# Design review: a minibinder for a high mobility group protein D-like target

The target was a high mobility group protein D-like sequence from the melanogaster subgroup, possibly one domain of a larger protein.

Target sequence: MPHCGPRPKKPVNEFLMWINSAGRNYIRAMHPGISPQEVLMKGSEMWGAMVDEEKVVWQEAARTAMADYKKKLEKWNTHKEQSEKTTQTDETVDRSA

Starting binder, 91 residues: EEEEEEEEEDEDEEEEALIIAKILTRRFEKLLKEYQRVKRNPGGSPESERIKAIIFRLLAHFVFFFKENPDNPPVEEAFKKFLKLVKSVLQ

Backbone model:
């Protein structure tokens, strides 16, 4: 919806945050020639073996992103309600239209 | 959805990178302080080696994280600070 801005996107979990931001390329450097599917398998293994002091970085990042998402979503919902008059379609699809 | 395509995915990725950079910096500073503290203790050698190993693994991840975010000033500042602190740990 143009005037209320875009709906916020749900952030990825801590594993995906790690693998997308750093882990994938770390694994490729450690295992030259590894396939994308094998990267994900290796990533899962490394994540499971990762010590808490390393995991906490990505866990906190995911938690922070989720909190920011929830704030943006609440603002987006409020703005959407203002734009569309409240509750036109909340409980009964198209009945008021 | 044309609305979501008009939203720049780059901004979402930049926001994630900013969050990651802040947390990496904070956690890394905490680890370095802990390393320096235990390194000074005569009986802390196994603990200091454990923390150093964690620092090196985070360094490796940070190198690749930084490479994925080259034009992000908060990430760049965090990486420069990280390198200074790692250098002090290795000395």
């Amino acid at each position: 919806m143009p005037h209320c801005g875009p709906r916020p996107k749900k952030p990825v979990n801590e594993f995906l945050m790690w693998i997308n931001s750093a882990g994938r390329n770390y694994i490729r450097a450690m295992h030259p020639g590894i396939s994308p599917q094998e990267v994900l398998m290796k990533g899962s293994e490394m994540w499971g073996a990762m010590v808490d002091e390393e995991k906490v970085v990505w866990q906190e990042a995911a938690r922070t992103a989720m909190a920011d998402y929830k704030k943006k979503l609440e603002k987006w919902n409020t703005h959407k309600e203002q734009s569309e008059k409240t509750t036109q379609t909340d409980e009964t699809v198209d009945r008021s239209a | 959805e044309e609305e979501e395509e008009e939203e720049e995915e780059d901004e979402d990725e930049e926001e994630e990178a900013l969050i990651i950079a802040k947390i990496l910096t904070r956690r890394f500073e905490k680890l370095l302080k802990e390393y320096q503290r235990v390194k000074r203790n005569p009986g802390g050698s196994p603990e200091s080696e454990r923390i150093k190993a964690i620092i090196f693994r985070l360094l490796a991840h940070f190198v690749f994280f930084f490479k994925e975010n080259p034009d992000n000033p908060p990430v760049e500042e965090a990486f420069k600070k990280f390198l200074k602190l790692v250098k002090s740990v290795l000395q």

The site was mostly helical. One stretch of the target presented Met17, Trp18, Ser21, Ala22, Asn25 and Tyr26. Another set nonpolar Val56, Val57, Trp58 and Ala61 among acidic Glu53, Glu54 and Glu60. The binder covered both with its first two helices.

All structures and binding outcomes here were computed, and none came from an assay. Each mutant was made from, and compared with, the best design so far, called the baseline. Replaced residues always belong to the binder.

## The acidic stretch and the Tyr26 patch

The first mutant changed Glu15 to Tyr and Arg27 to Phe. Glu15, in a loop, had formed a salt bridge with target Lys72, while Arg27, on helix 1, had crossed target Val56 and Val57 to pair with Glu60. Computed binding went down. Tyr15 met target Asp68 and Phe27 kept the valines, but both salt bridges disappeared, probably accounting for the loss.

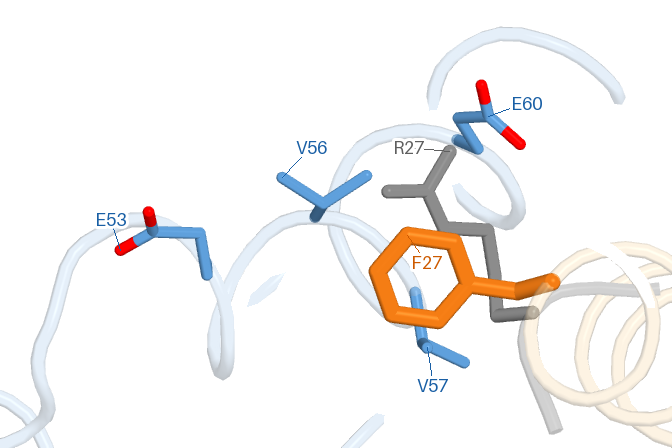
Arg27 to Phe near target Glu53, Val56, Val57 and Glu60, with the old side chain gray, the new one orange and target residues blue. Only one of the repeated predictions is pictured each time, with dashes for its possible hydrogen bonds; the discussion ignores those that don't recur across predictions.

Next came Ile23 to Arg and Phe64 to Trp. Ile23, on helix 1, had rested against target Val57, Glu60 and Ala61, and Phe64, on helix 2, against target Asn25, Tyr26 and Ala29. The predicted effect was strongly negative. No reliable bound arrangement emerged, and either larger side chain may have crowded the interface.

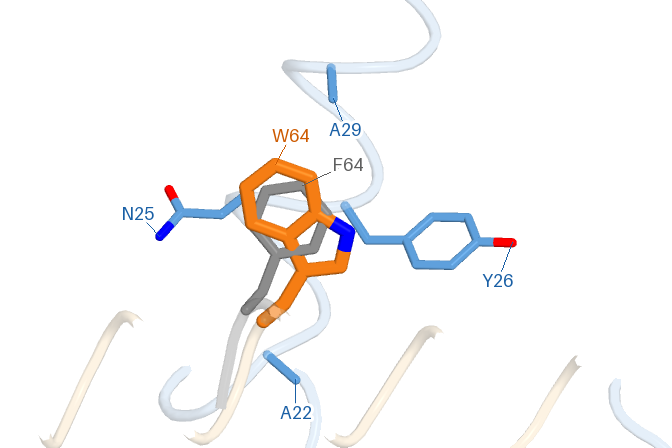
Phe64 to Trp beside target Ala22, Asn25, Tyr26 and Ala29.

Glu15 to Gln and Arg27 to Gln, at the salt-bridging positions, were combined with Ile54 to Asp on helix 2, where isoleucine had touched target Val51 and Glu53. Computed binding fell sharply. The binder could not be placed with confidence, perhaps because Asp54 brought negative charge toward an acidic surface.

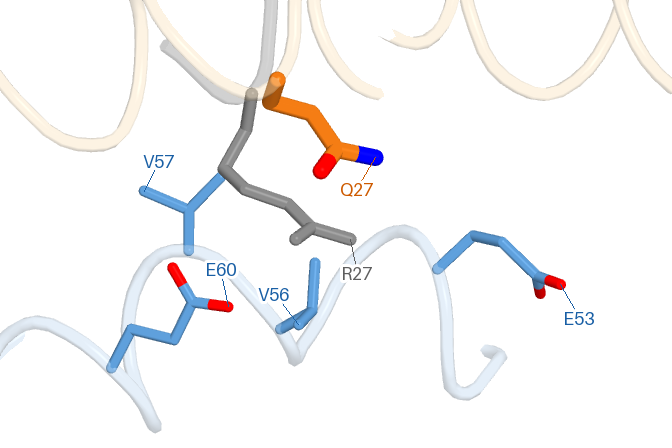
Arg27 to Gln with target Glu53, Val56, Val57 and Glu60.

Arg27 to Asn was tried with His61 to Phe and Phe65 to Met on helix 2. His61 had hydrogen-bonded to target Trp18 beside Ala22 and Tyr26, and Phe65 had covered target Ser21. The combination was expected to hurt. Phe61 reached further, to target Met46, Met50 and Trp58, but lacked the hydrogen bond. Asn27 held target Glu60 by a hydrogen bond instead of a salt bridge, and Met65 only grazed Ser21. The extra nonpolar contact apparently did not offset these losses.

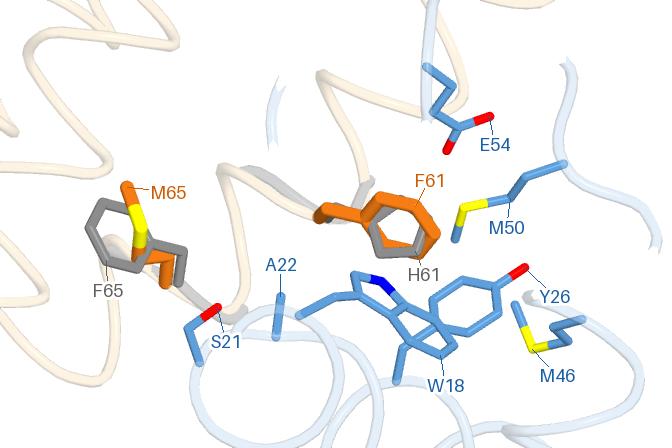
His61 to Phe and Phe65 to Met among target Trp18, Ser21, Tyr26, Met46 and Met50.

## The middle of helix 1 and the Ser21 edge

Ile23 to Ala, facing target Val57, Glu60 and Ala61, was paired with Glu68 to Thr on helix 2, where glutamate had hydrogen-bonded to target Asn25. Computed binding went up, and this became the baseline. Ala23 touched only target Ala61. Thr68 kept the Asn25 bond and added one to the backbone of target Ser21. Either reduced bulk or the new bond could have helped.

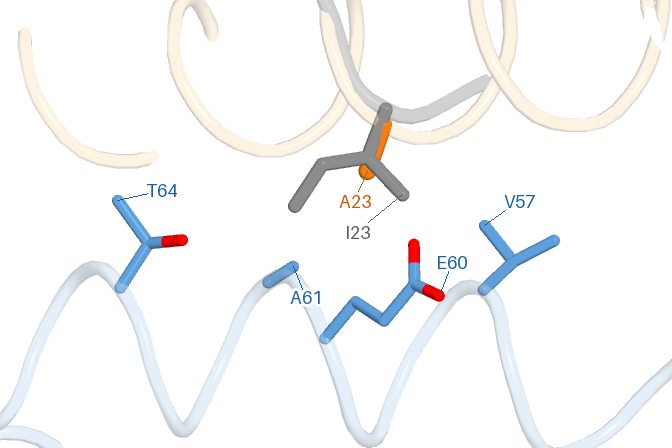
Ile23 to Ala opposite target Val57, Glu60, Ala61 and Thr64.

The next mutant carried Glu16 to Arg and Leu24 to Ile on helix 1, and Arg50 to Phe on helix 2. The original residues had contacted target Met17, Val57 and Glu53, respectively. The set was predicted to diminish binding. Those partners remained, but Phe50 could not reproduce arginine's salt bridge to Glu53, and binder Thr68 lost target Ser21. Both were plausible costs.

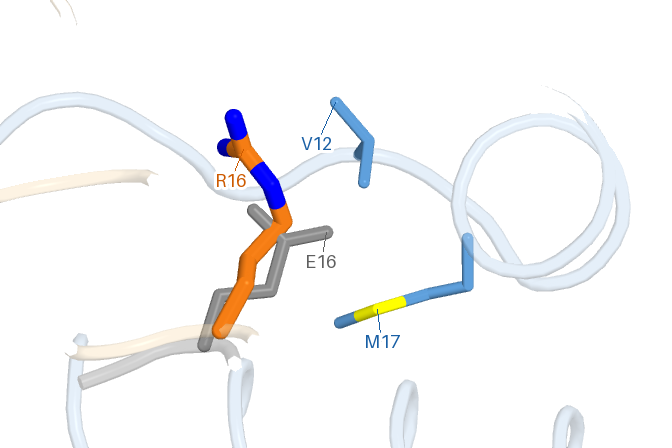
Glu16 to Arg near target Val12 and Met17.

Leu18 to Val, at a helix 1 position without steady target contact, accompanied Phe65 to Ile, over target Ser21. The predicted effect was positive, and both were carried forward. Ile65 touched target Ser21 and Ala22, binder His61 regained a lapsed contact with Ala22, and binder Ile54 reached target Glu54, although Thr68 lost Ser21. The compact isoleucine may have let helix 2 settle more closely.

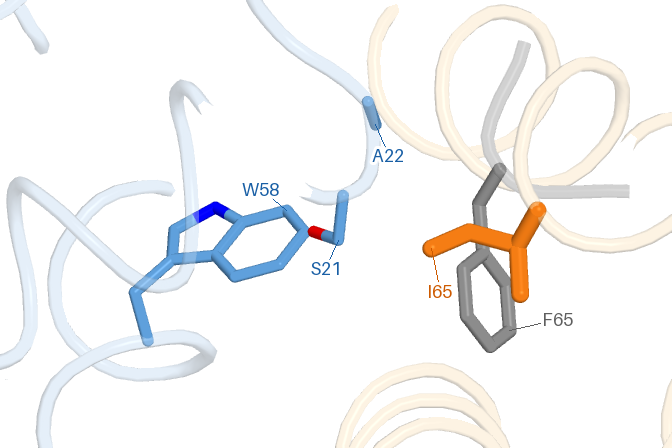
Phe65 to Ile with target Ser21, Ala22 and Trp58.

## Helix 2 over Asn25 and Tyr26

Pro46 to Gly, early in helix 2 and off the interface, came with Phe64 to Pro. The phenyl ring had spanned target Ala22, Asn25, Tyr26 and Ala29. Computed binding dropped steeply. Pro64 retained only Ala22, and binder His61 lost target Tyr26. Proline lacks the backbone hydrogen that a helix uses, so it probably distorted this segment besides removing the aromatic surface.

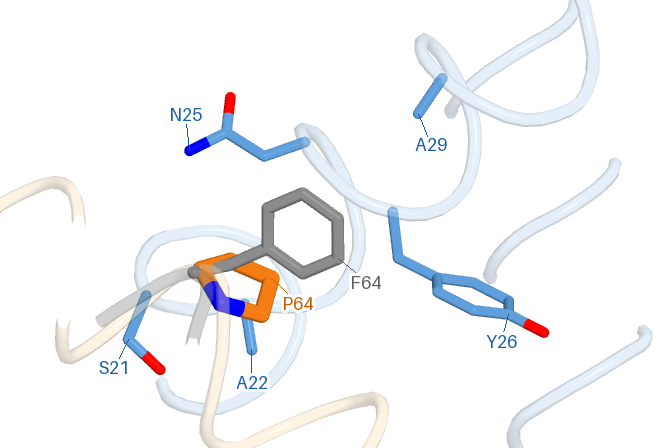
Phe64 to Pro against target Ser21, Ala22, Asn25, Tyr26 and Ala29.

Phe64 to Pro was also paired with Glu76 to Gln, at a helix 3 position with no lasting target partner. This mutant was expected to hurt binding. Pro64 again kept only target Ala22, while binder His61 lost target Ala22 and Tyr26. The repetition pointed to the proline.

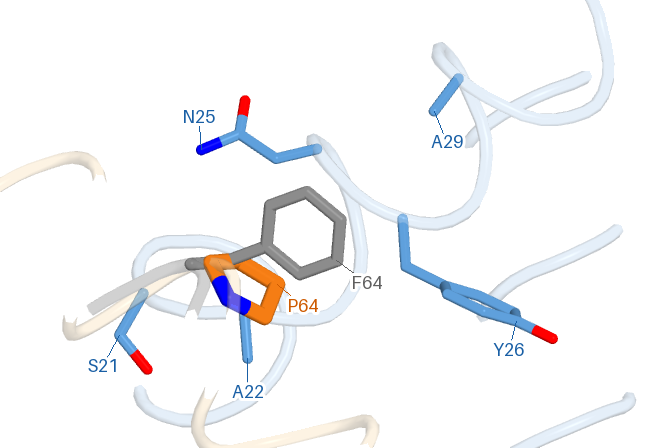
Phe64 to Pro, with target Ser21, Ala22, Asn25, Tyr26 and Ala29 alongside.

## Around Glu60 and Val57

On helix 1, Arg26 to Lys was combined with Leu31 to Phe. Arg26 had formed a salt bridge with target Glu60, and Leu31 had leaned on target Glu53. The pair was predicted to diminish binding greatly. Phe31 kept Glu53, but Lys26 scarcely reached Glu60, which paired with binder Arg27 instead. Lysine may have been too short to stand in for arginine.

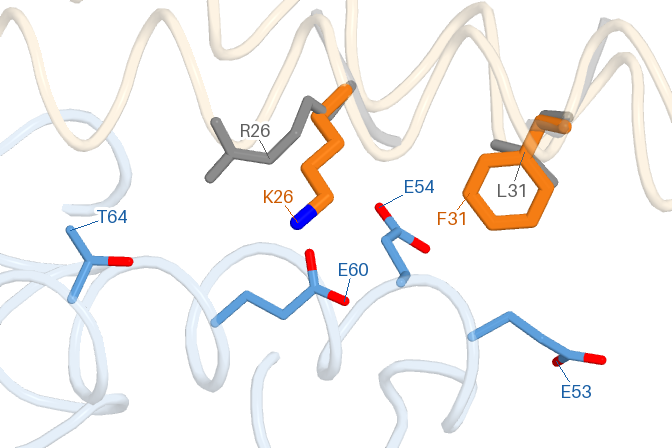
Leu31 to Phe and Arg26 to Lys near target Glu53, Glu54, Glu60 and Thr64.

Glu16 to Gln and Ala23 to Arg altered residues that, in this baseline, touched target Met17 and Val57, respectively. Computed binding went far down. Gln16 kept Met17, and Arg23 gained a salt bridge to target Glu60 and a hydrogen bond to target Thr64. These contacts did not explain the decline, although both mutants with Arg23 fared very poorly.

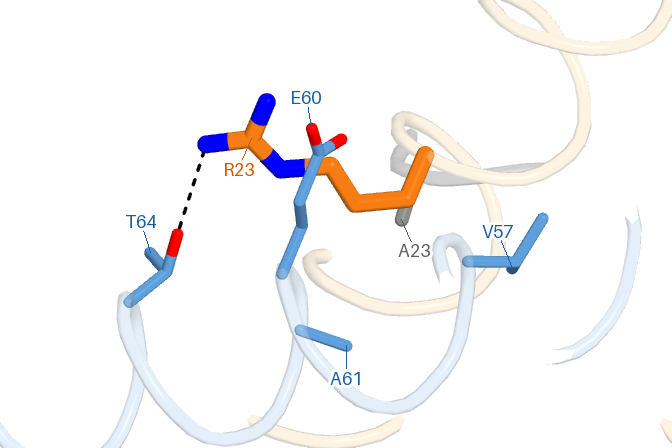
Ala23 to Arg facing target Val57, Glu60, Ala61 and Thr64.

Glu14 to Lys, at a loop position without a steady partner, joined Leu58 to Ile on helix 2, where leucine had lain against target Glu54 and Val57. The predicted effect was negative. Ile58 only brushed those residues, suggesting that branching nearer the backbone fitted less well.

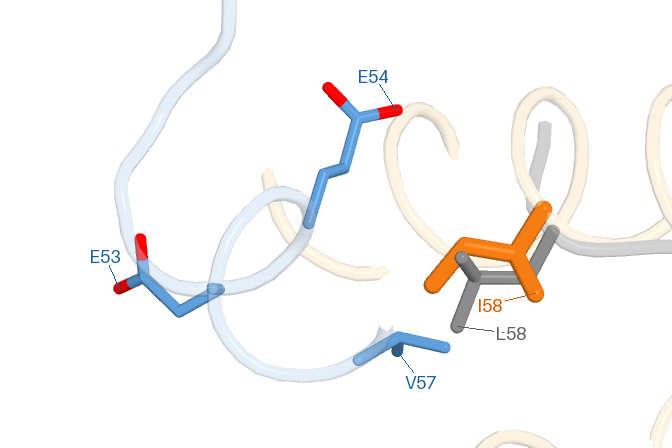
Leu58 to Ile beside target Glu53, Glu54 and Val57.

## The N-terminal loop, Trp18 and Glu60

Glu4 to Val changed a loop residue that had skimmed target Pro6. With it came His61 to Ala, where histidine had bonded to target Trp18 amid Ala22, Tyr26 and Trp58. Computed binding declined. Val4 made no steady contact, Ala61 kept only Trp58, and neighboring binder residues lost target Tyr26 and Ala22. Histidine probably suited this pocket by supplying both a ring and a hydrogen bond.

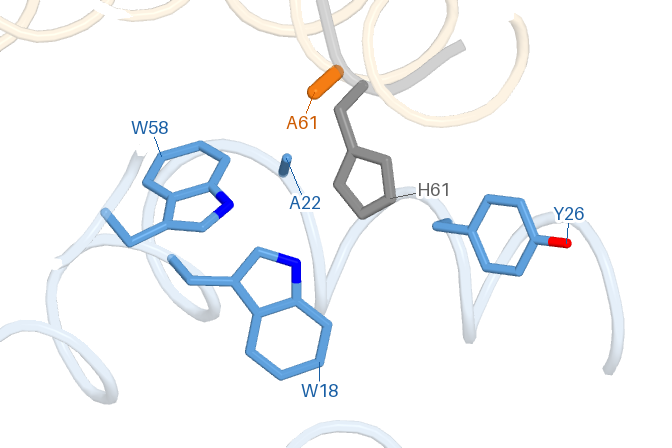
His61 to Ala among target Trp18, Ala22, Tyr26 and Trp58.

Glu6 to Ala, at a loop position in faint contact with target Met1, was paired with Arg26 to Lys, at the salt bridge to target Glu60. The replacements were expected to hurt. Ala6 had no steady partner and Lys26 again hardly met Glu60, strengthening the case for arginine's reach.

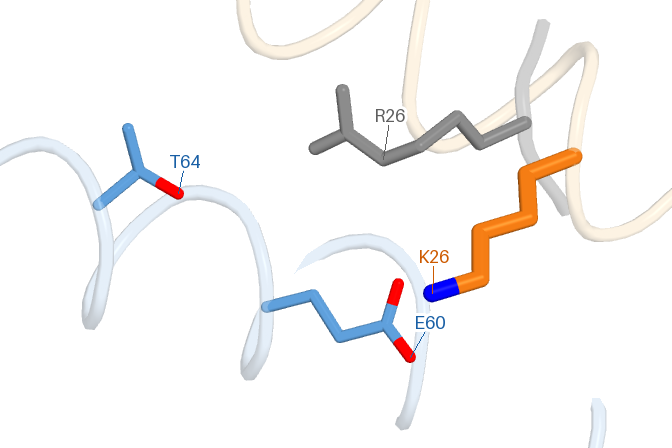
Arg26 to Lys with target Glu60 and Thr64.

## The valine pair and the aromatic patches

Ile20 to Val and Arg27 to Tyr both lay on helix 1. Ile20 had nestled against target Met17 and Trp58. Arg27 by now hydrogen-bonded to the backbone of target Glu53 while covering Val56 and Val57. The predicted effect was large and negative. Val20 kept its partners and Tyr27 kept the valines, but the backbone bond vanished and binder Ile54 lost target Glu54. The missing bond and a looser fit around the smaller Val20 may both have contributed.

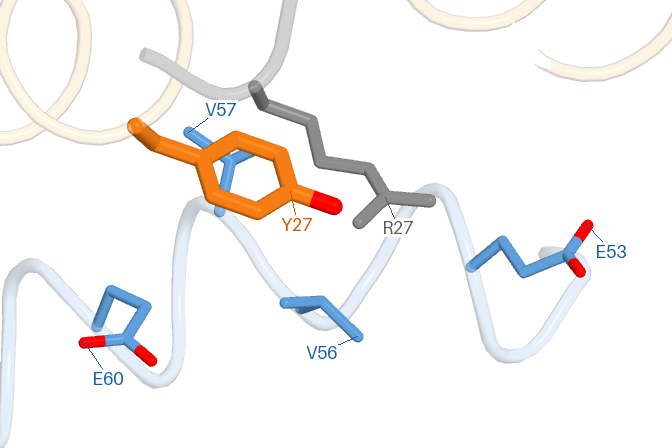
Arg27 to Tyr near target Glu53, Val56, Val57 and Glu60.

Another mutant combined Glu4 to Val, Arg27 to Gln and Phe56 to Thr. Glu4 had grazed target Pro6, Arg27 had held target Glu53 and the valines, and Phe56, on helix 2, had no steady target contact. The set was predicted to boost binding and became the baseline. Gln27 preserved the backbone bond and the valine contacts, while Val4 and Thr56 stayed off the interface. No new contact explained the gain, but it suggested that Gln27 had not driven the earlier decline alongside Asp54.

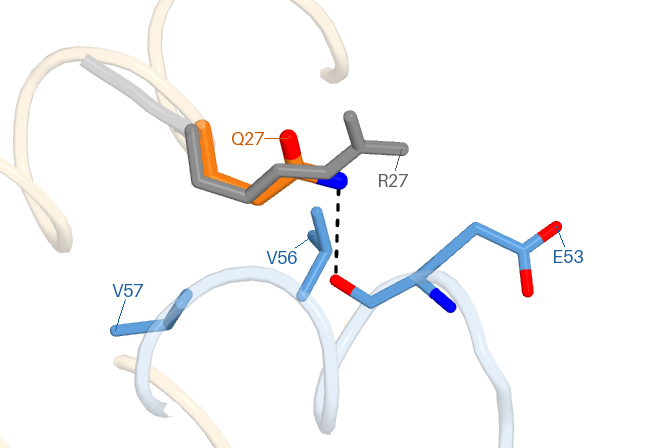
Arg27 to Gln beside target Glu53, Val56 and Val57.

Ala60 to Ile and Phe64 to Pro changed helix 2, where Ala60 had touched target Tyr26 and Phe64 had covered target Ala22, Asn25 and Tyr26. Computed binding went down. Ile60 kept Tyr26, but Pro64 lost it, and binder His61 lost target Trp58. Proline was again the likely cause.

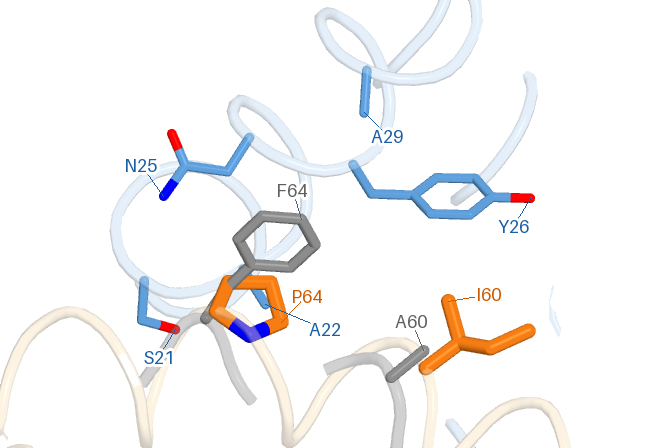
Phe64 to Pro and Ala60 to Ile with target Ser21, Ala22, Asn25, Tyr26 and Ala29.

## The whole interface

The best design carried Glu4 to Val, Leu18 to Val, Ile23 to Ala, Arg27 to Gln, Phe56 to Thr, Phe65 to Ile and Glu68 to Thr. Its predicted binding was far better than the starting binder's, and its interface was modelled with confidence.

Final sequence: EEEVEEEEEDEDEEEEAVIIAKALTRQFEKLLKEYQRVKRNPGGSPESERIKAIITRLLAHFVFIFKTNPDNPPVEEAFKKFLKLVKSVLQ

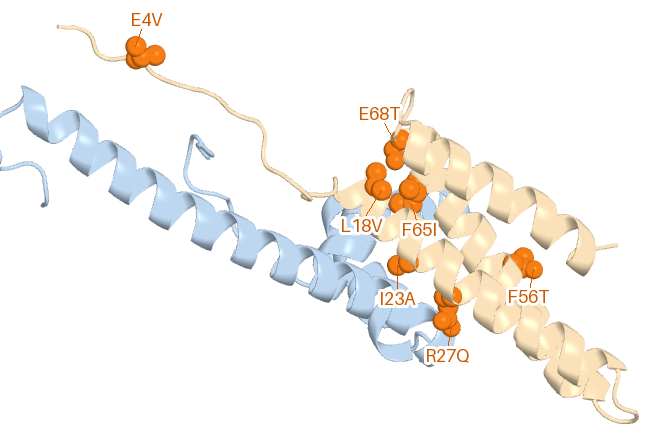
The final complex, with the target pale blue, the binder pale orange and side chains that differ from the start as orange spheres.

On binder helix 1, the predictions favored a small residue at position 23, arginine at 26 to reach target Glu60, and glutamine at 27 to bond with the backbone of target Glu53. Binder Ile19, Ile20 and Leu24 supplied nonpolar contact around target Ala61, Met17, Trp58 and Val57.

On helix 2, they favored histidine at 61 for target Trp18, phenylalanine at 64 over target Tyr26, and compact isoleucine at 65. Binder Ile54 and Leu58 lay against the acidic stretch, while Arg50 and the untested Arg57 paired with target Glu53 and Glu54.

The predictions argued against proline at 64, arginine at 23, lysine at 26, aromatic rings at 27, an acid at 54 and removing His61. Because every mutant combined replacements, each of these preferences remained an inference.